# Nanobody edits at the interface with YdfG

The target was the NADP-dependent 3-hydroxy acid dehydrogenase YdfG from Dyadobacter.

Target sequence: MSKNIIVSGASGGLGKDVVNKLAGGENNLYVTFGSKKVDTFQDLENVTSQVVDLTDQDAAMNFVNATIEKAGTIQAGIFLAGGYAPGNLHATDDALLEKMFNINFFTAFHLVKPLMKHFETTGGGQFIFIGARPALEADQGKGNFAYALSKSLVFKMAEFINSEGKSKNITATVIVPSTIDTPMNREAMPDADFSKWVSGTDIAENIAFVLSESGAKLRETVLKVYNNG

Starting nanobody, numbered sequentially rather than by an antibody scheme: QVQLQESGGGLVQAGGSLRLSCTYSGQVDDDNAFGWFRQAPGKERETVATITESLDLIQYADAVKGRFTISRDNAKDTVYLEMNSLKPEDTAVYYCASFPSRGAADPPMNWGQGTQVTVSS

The predicted pose of the binder on its target:
């Protein structure tokens, strides 16, 4: 089934895996990059790329409105934009909190708001967020306090969307990866058992399932893609 | 792959100064950020300072504010930690690390080998 899909924050390995998976599935993808255009998708005729500062509410709204004008109806939003910073409570000040909230929460919120209205008027749609295990397990969030807090807002936002969307055929799913098997992660942990990790392809496959006919009937889903990690 | 090498540790009297250096090599893109971390005997590793150029952000632990300064020299592929007014409580192994500043996933840190700083009373 063909769909028009917004994919935010498509730079990097996860974005590449998600976009490549979905572009192979008869979809039209409207993807954003933060500050620099990546030419990774230039050979994919069903992918339209744009540099959008999603921390700017007006820029995000204009992007959604222009995409609706071009595509007609958007069926899903996949929000991959985010950022990471370490720091426990004692290494966290207001500036770090504000940056993490902007990157991990507001970049999604600025797209959710106009898309929620669109889905309400077009008979439904799906939101897919990327969560974080530190936001669910406080012991894992001690060393990345601001990051974990900012990601916790994503889970709560999904809960509100699912509540408001129940009578409107609107759902929100949070995909929660554990350690993703990347070259950087292997170098950082050379002695780890990589077979316990997940790939960006594994995450992309779970997203594709959520978008499938059967997956679209899931509500209130927090999908922990941890493997044995 | 980013490889990190710390230097500049040693023994110093309380009130003294040291500068730590972390040279990095390999492919470094605009999304790489860096930090200094420390681990005292019997304690967990803790953040000392980070520098995230892509976010225009420099952060310090409360215990080092006003005494330590992190900086990055891109021409020399080096991150520095200037440590002034050192206290015995600053005694620790200091680690340089790199981490991606952007991306949706929770990445692990890429650590250096560490350098010992000892501050005597």
């Amino acid at each position: 089934m063909s769909k028009n899909i917004i994919v935010s924050g498509a730079s990097g390995g996860l974005g590449k895996d998600v976009v490549n998976k979905l572009a192979g599935g008869e979809n039209n993808l409207y993807v954003t990059f933060g500050s620099k255009k990546v030419d990774t998708f230039q050979d994919l005729e069903n992918v339209t790329s744009q540099v959008v500062d999603l921390t700017d509410q007006d820029a995000a709204m204009n992007f959604v409105n222009a995409t609706i004008e071009k595509a007609g109806t958007i069926q899903a939003g996949i929000f991959l934009a985010g950022g990471y910073a370490p720091g426990n409570l004692h290494a966290t000040d207001d500036a770090l909190l504000e940056k993490m909230f902007n990157i991990n929460f507001f970049t999604a919120f600025h797209l959710v708001k106009p898309l929620m209205k669109h889905f309400e008027t077009t008979g439904g749609g799906q939101f897919i967020f990327i969560g974080a295990r530190p936001a669910l397990e406080a012991d894992q969030g001690k060393g990345n306090f601001a990051y974990a807090l900012s990601k916790s807002l994503v889970f709560k936002m999904a809960e509100f969307i699912n509540s408001e969307g129940k009578s409107k055929n609107i759902t929100a799913t949070v995909i929660v990866p554990s350690t993703i098997d990347t070259p950087m992660n292997r170098e950082a942990m050379p002695d780890a058992d990589f077979s316990k990790w997940v790939s960006g392809t594994d995450i992309a496959e779970n997203i594709a399932f959520v978008l499938s006919e059967s997956g679209a009937k899931l509500r209130e889903t927090v999908l922990k893609v941890y493997n044995n990690g | 792959q980013v490889q990190l090498q710390e230097s500049g540790g040693g023994l110093v009297q309380a009130g003294g100064s040291l500068r730590l250096s972390c040279t990095y090599s390999g492919q470094v893109d605009d999304d790489n950020a860096f930090g200094w971390f420390r681990q005292a005997p019997g304690k967990e590793r803790e953040t000392v300072a980070t520098i995230t150029e892509s976010l225009d952000l420099i952060q310090y632990a409360d215990a080092v504010k006003g005494r330590f300064t992190i900086s990055r020299d891109n021409a020399k592929d080096t991150v520095y930690l200037e440590m002034n007014s050192l206290k015995p409580e600053d005694t620790a192994v200091y680690y340089c690390a790199s981490f991606p500043s952007r991306g949706a996933a929770d990445p692990p840190m890429n650590w250096g080998q560490g350098t010992q700083v000892t501050v005597s009373s």

All structures and effects described here were computed with a structural model and remain unverified by experiment.

## CDR3 at the target's Gly82 and Gly83

The first mutant carried Gly103Thr in the binder's CDR3, where the glycine had formed backbone hydrogen bonds with the backbone of target Gly82 and Gly83. What Gly103Thr did to predicted binding was strengthen it, and the mutant became the parent sequence. Threonine kept those bonds. Nearby, binder Ala105 shifted from target Ile180 to Pro177, and binder Asp106 gained packing on target Tyr84. The branched side chain may have steadied the loop in a shape suited to backbone pairing.

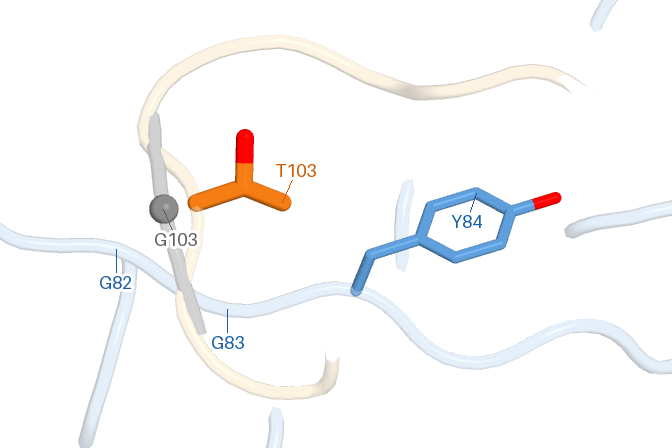
Gly103Thr beside target Gly82, Gly83 and Tyr84, with the old residue in gray, the new one in orange and the target's residues in blue. Throughout, dashed lines are the polar contacts of just the one model drawn; the text goes by what most predictions agree on, which may be fewer bonds.

## CDR2 and the target's Gly82 loop and Lys99 helix

Leu55Ala shortened a CDR2 leucine that had packed on target Lys99 and Ile103 and hydrogen-bonded to Lys99 through its backbone. With this edit made, binding was likely to be far poorer, and the parent sequence was kept. No reliable bound structure emerged. Alanine was probably too short to cover the nonpolar surface of the isoleucine and the lysine's stem.

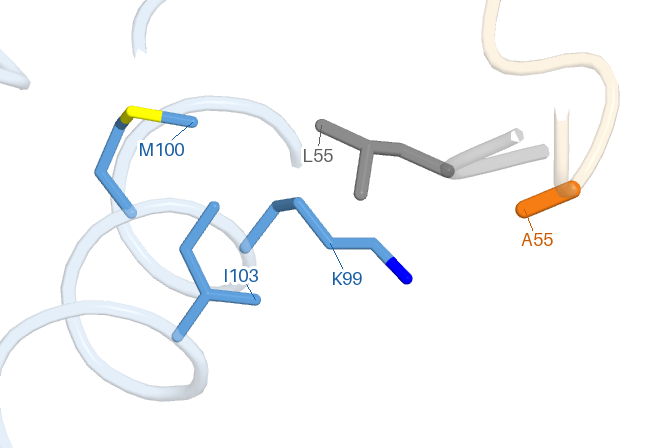
Leu55Ala, overlaid on the parent's pose, with target Lys99, Met100 and Ile103.

The next mutant combined Thr50Ser in CDR2 with Arg102Gln in CDR3. Thr50 had only grazed target Pro86, and Arg102 had lightly touched target Gly82 and Gly83. The predicted binding outlook was strongly negative, and neither edit was kept. The model could not place this mutant with confidence. Such faint original contacts did not explain the loss, and the two edits could not be separated.

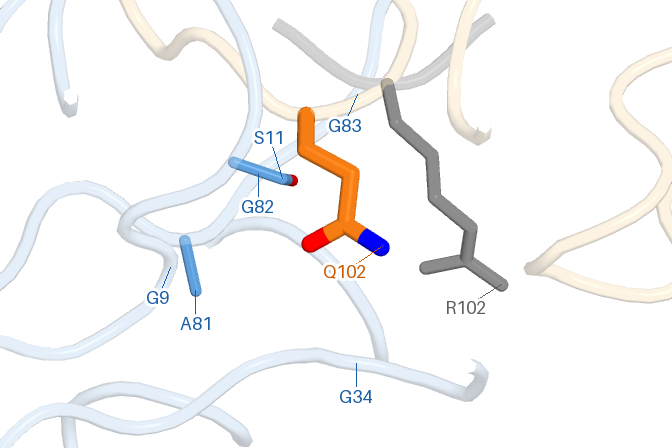
Arg102Gln with target residues including Ser11, Ala81, Gly82 and Gly83.

## CDR3 from the target's Tyr84 to Tyr147

Phe99Ile, Ala104Leu and Asp106Ser were made together in CDR3. Phe99 had packed on target Tyr84 and Pro86. Ala104 had rested on target Leu80 and Ile130, with a backbone hydrogen bond to Lys151. Asp106 had packed on target Tyr84, Pro134 and Tyr147, its backbone bonding to Tyr147. Following these edits, the binder was predicted to bind much more weakly, so the parent sequence stood. Its placement became uncertain. Crowding by leucine or loss of the aromatic ring could have contributed, but no edit was isolated.

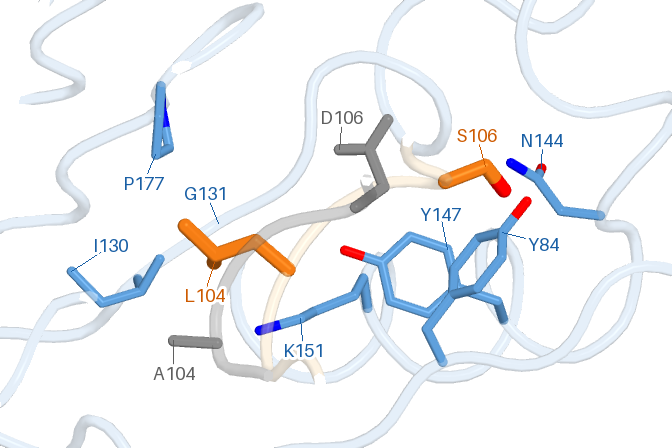
Ala104Leu and Asp106Ser, overlaid on the parent's pose, near target Tyr84, Ile130, Tyr147 and Lys151.

Ala105Glu and Asp106Pro replaced the alanine lying on target Pro177 and the aspartate lying on target Tyr84, Pro134 and Tyr147. Predicted binding under the pair was improved, and both entered the parent sequence. Glu105 packed on target Ile180, and Pro106 on Pro134 and Tyr147. The backbone bond to Tyr147 now came from binder Ala104, while framework Asp62 gained packing on target His90. Proline may have stiffened the loop and suited its ring-lined surroundings better than a carboxylate, although the gain belonged to the pair.

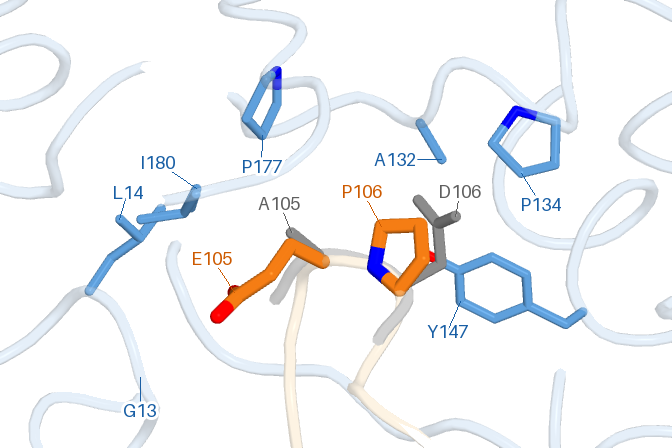
Ala105Glu and Asp106Pro with target residues including Leu14, Pro134, Tyr147, Pro177 and Ile180.

Met109Phe changed a CDR3 methionine that had only brushed target Tyr84 and Ala188. Its predicted effect was to strengthen binding, and it was carried forward. Phe109 packed on target Tyr84 and Pro86. A flat, rigid ring probably met these two cyclic side chains more fully than the flexible methionine had.

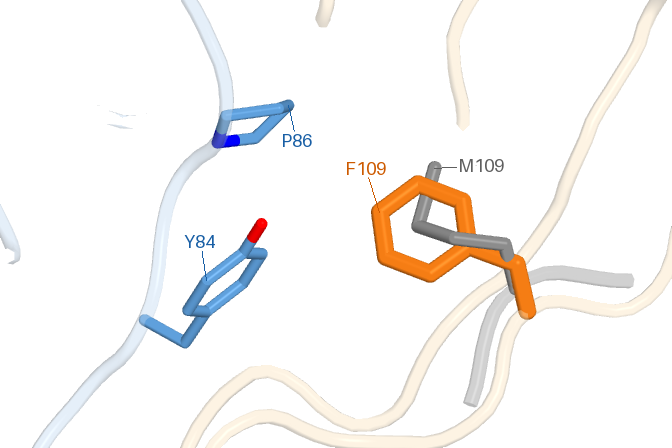
Met109Phe beside target Tyr84 and Pro86.

Ser54Ala, Phe99Trp and Arg102Ile followed as one mutant. Ser54, in CDR2, had no persistent target contact, Phe99 had packed on target Tyr84 and Pro86, and Arg102 had skimmed target Gly12, Gly82 and Gly83. With these edits made, binding was likely to be better, and all three joined the parent sequence. Ala54 still made no lasting contact, and Trp99 packed on Pro86. Ile102 lightly touched the same glycines, along with target Ser11 and Ile103. A larger ring or the removal of a poorly paired charge may have helped, but the contacts gave no clear explanation.

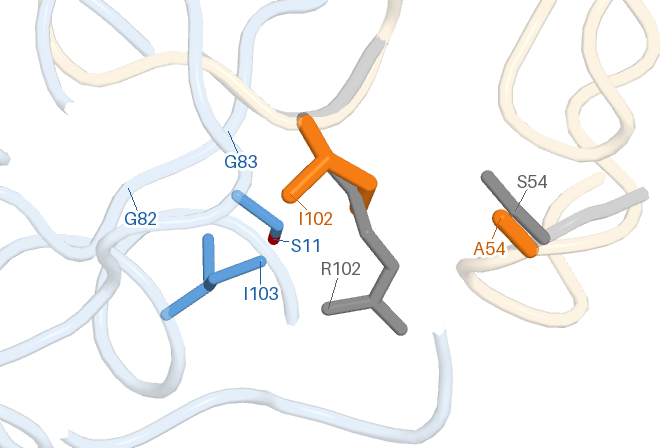
Arg102Ile and Ser54Ala, with target Ser11, Gly82, Gly83 and Ile103.

Ala104Gly removed the methyl group that had packed on target Leu80 and Ile130, at a residue whose backbone bonded to target Tyr147 and Lys151. The predicted outlook for binding was strongly negative, and alanine was retained. The model found no dependable binding arrangement. Glycine presumably left a nonpolar gap and loosened the backbone that held those hydrogen bonds.

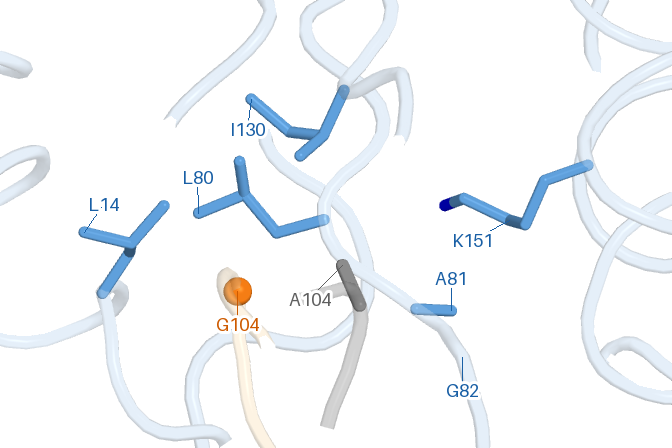
Ala104Gly, overlaid on the parent's pose, with target residues including Leu80, Ile130 and Lys151.

## CDR2 at the target's Leu96

Leu57Met exchanged a CDR2 leucine that had packed on target Leu96 and Lys99. Following this edit, the binder was expected to bind about as strongly as before, and the parent sequence was unchanged. Methionine packed on the same residues, suggesting that this patch of helix accepted another aliphatic side chain of similar size.

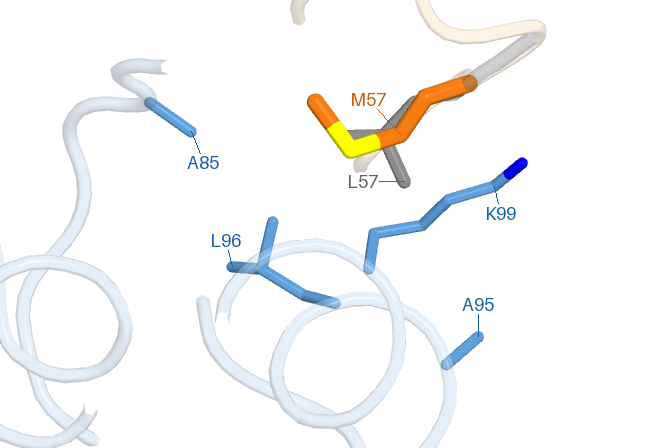
Leu57Met with target Ala85, Ala95, Leu96 and Lys99.

## CDR3 at the target's Gly82 loop and Asn185 helix

Thr103Gly restored the starting residue where threonine had paired with the backbone of target Gly82 and Gly83. Predicted binding under this reversal was impaired, so threonine stayed. Glycine kept the pairing and binder Ala104 gained a backbone bond to target Leu80, while binder Gln59 lost its packing on target Leu96. As in the first mutant, threonine's advantage seemed to lie in loop shape or rigidity, since either residue could make the bonds.

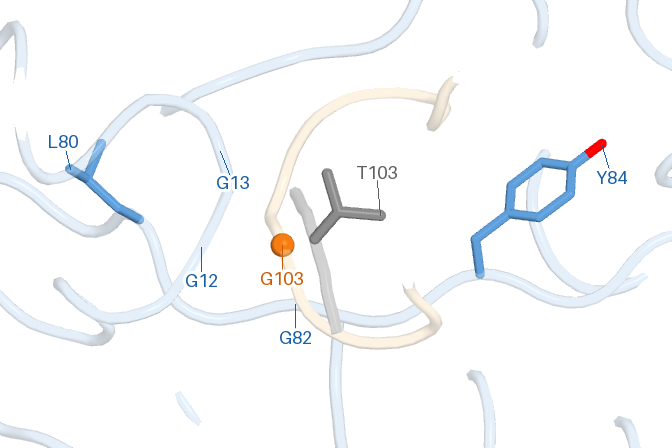
Thr103Gly with target Gly12, Gly13, Leu80, Gly82 and Tyr84.

Asp56Asn in CDR2 was paired with Pro108Ile in CDR3. Asp56 had been in marginal contact with target Lys99, and Pro108 had packed on target Met184 and Asn185. The pair was predicted to leave binding about as it was, and was not adopted. Asn56 had no lasting contact, while Ile108 packed on target Asn185, Ala188 and Met189. The new packing may simply have made up for what was lost.

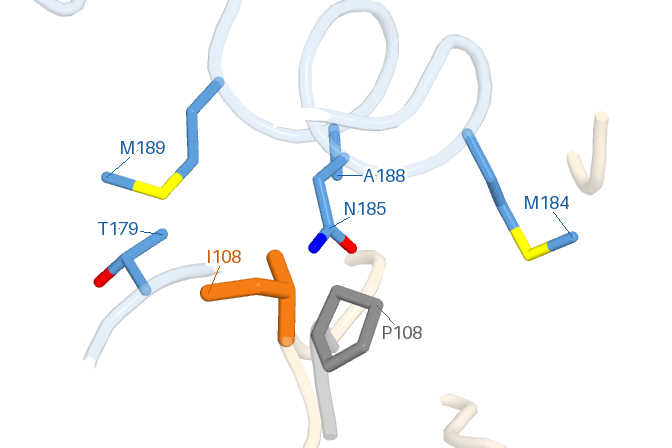
Pro108Ile with target Thr179, Met184, Asn185, Ala188 and Met189.

Pro108Ser, made alone, replaced the same proline on target Met184 and Asn185. With this edit, binding was likely to be comparable, and the parent sequence kept proline. Serine packed on Asn185 and hydrogen-bonded to it. The polar bond may have offset the lost contact with Met184, consistent with a fairly tolerant position.

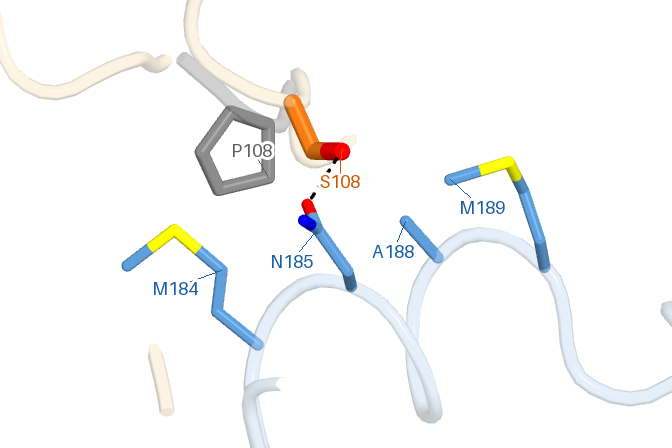
Pro108Ser with target Met184, Asn185, Ala188 and Met189.

## CDR2 and CDR3 across the interface

Leu57Gly, Pro100Ser and Ala104Val were combined. Leu57 had packed on target Leu96 and Lys99, Pro100 on target Met184, and Ala104 on target Leu80 and Ile130. The predicted binding outlook was strongly negative, and the mutant was set aside. Gly57 scarcely reached Lys99, and Ser100 had no stable contact. Val104 kept alanine's packing and backbone bonds and added target Ala81, while the backbone of binder Asp56 bonded to Lys99. Binder Asp29 and Lys65 lost their salt bridges to target Lys37 and Asp93, respectively, and binder Pro106 left target Pro134. Lost nonpolar packing was a plausible cause, though valine may also have displaced the loop.

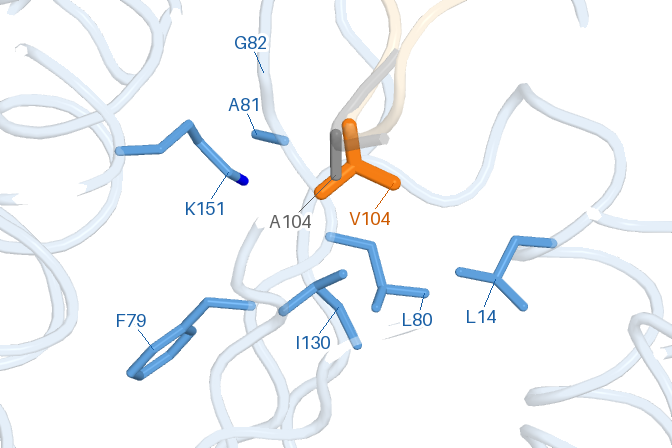
Ala104Val with target residues including Leu80, Ala81, Ile130 and Lys151.

Thr103Ile and Pro108His altered the threonine paired with target Gly82 and Gly83 and the proline on target Met184 and Asn185. Following these edits, the binder was predicted to bind more weakly, and neither was retained. Ile103 preserved the backbone bonds. His108 hydrogen-bonded to target Thr179 and packed on it, Asn185 and Met189. Binder Pro106 gained target Ala132, but the salt bridge from binder Asp29 to target Lys37 disappeared. Either bulkier residue may have shifted the binder.

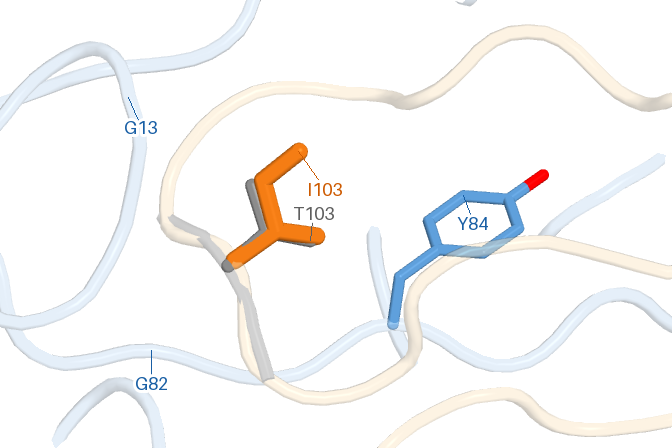
Thr103Ile with target Gly13, Gly82 and Tyr84.

Leu55Val, Trp99Phe and Phe109Ile each reduced a side chain. Leu55 had packed on and bonded to target Lys99, Trp99 had rested on target Pro86, and Phe109 on target Tyr84 and Pro86. Predicted binding under these edits was severely impaired, and the parent sequence stood. Val55 kept the Lys99 contacts and reached target Ile103, and Phe99 packed on Tyr84 and Pro86, but Ile109 only grazed target Tyr84 and Ala188. Loss of the ring at 109 fitted the earlier benefit of Met109Phe, although the other edits may have contributed.

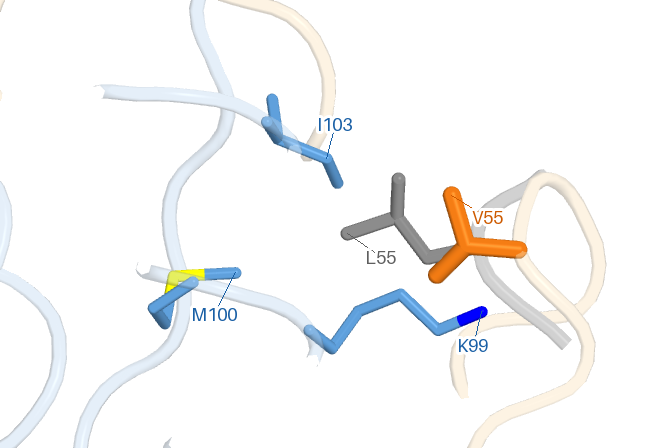
Leu55Val with target Lys99, Met100 and Ile103.

Leu57Phe and Phe109Ala changed the leucine on target Leu96 and Lys99 and the ring on target Tyr84 and Pro86. What they did to predicted binding was weaken it greatly, and both were dropped. Phe57 kept leucine's contacts and added target Ala95, whereas Ala109 merely brushed target Ala188. Packing was also lost between binder Asp62, Ala104 and Glu105 and target His90, Leu80 and Leu14, respectively. The missing ring at 109 was again a likely factor, but crowding at 57 could not be excluded.

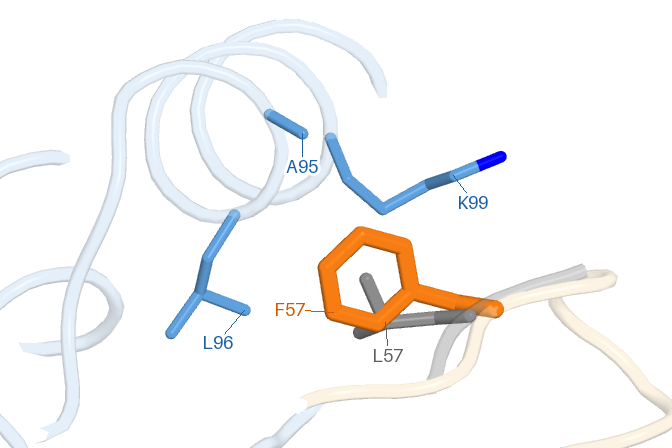
Leu57Phe with target Ala95, Leu96 and Lys99.

Pro100Ile and Ser101Arg replaced a CDR3 proline that had packed on target Met184 and a serine that had paired with the backbone of target Tyr84. With these edits made, binding was likely to be far poorer, so the parent sequence was kept. Both local contacts survived, but in CDR1, Asp29 lost its salt bridge to target Lys37 and Asp30 its packing on target Lys36. Losing proline's constraint or adding a long, charged side chain may have repositioned the binder.

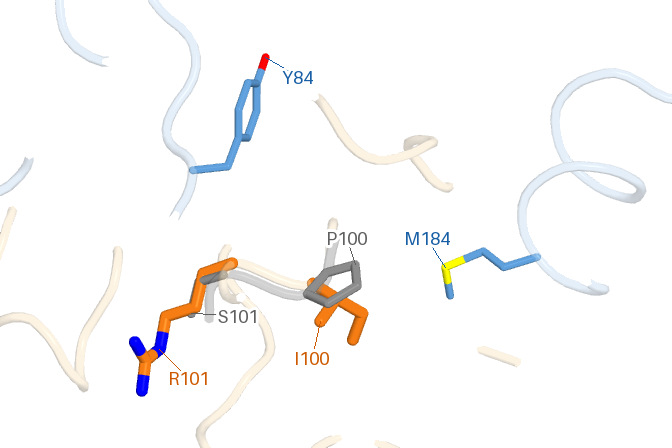
Ser101Arg and Pro100Ile with target Tyr84 and Met184.

## The overall interface

The best design carried Ser54Ala, Phe99Trp, Arg102Ile, Gly103Thr, Ala105Glu, Asp106Pro and Met109Phe. It was predicted to bind far better than the starting nanobody, with a confidently modelled interface.

Final sequence: QVQLQESGGGLVQAGGSLRLSCTYSGQVDDDNAFGWFRQAPGKERETVATITEALDLIQYADAVKGRFTISRDNAKDTVYLEMNSLKPEDTAVYYCASWPSITAEPPPFNWGQGTQVTVSS

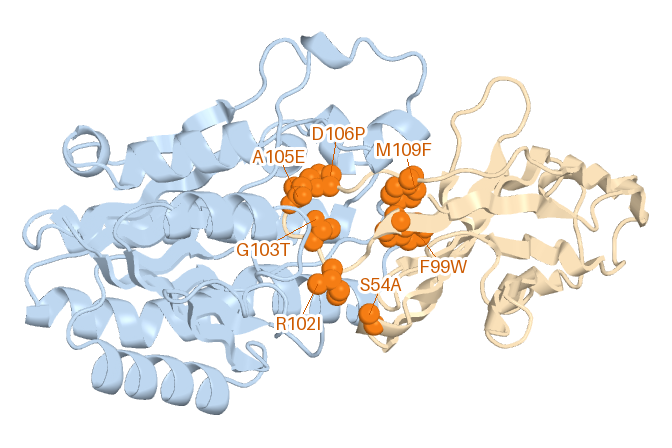
The final complex, with the target in pale blue, the binder in pale orange and side chains that differ from the start as orange spheres.

The predictions favored a CDR3 that paired its backbone with target Gly82 to Tyr84 through binder residues 101 and 103, with threonine preferred to glycine at 103. They favored alanine at 104 against target Leu80 and Ile130, and an aromatic ring at 109 against target Tyr84 and Pro86. Trp99, Ile102, Glu105 and Pro106 were supported only as parts of combined edits.

In CDR2, the target's Leu96 and Lys99 were best met by medium-sized nonpolar side chains: leucine at 55, and leucine or methionine at 57. The modelled interface was flanked by salt bridges from binder Asp29, Asp30 and Lys65 to target Lys37, Lys36 and Asp93, respectively. Binder position 108 tolerated serine and, alongside Asp56Asn, isoleucine.

The predictions argued most directly against alanine at 55 and glycine at 103 or 104. Larger residues at 104, nonaromatic replacements for Phe109 and replacements for Pro100 also fared poorly, although always in company with other edits. Keeping or adding local contacts did not ensure better predicted binding, and several weaker mutants had lost contacts far from the edited residues.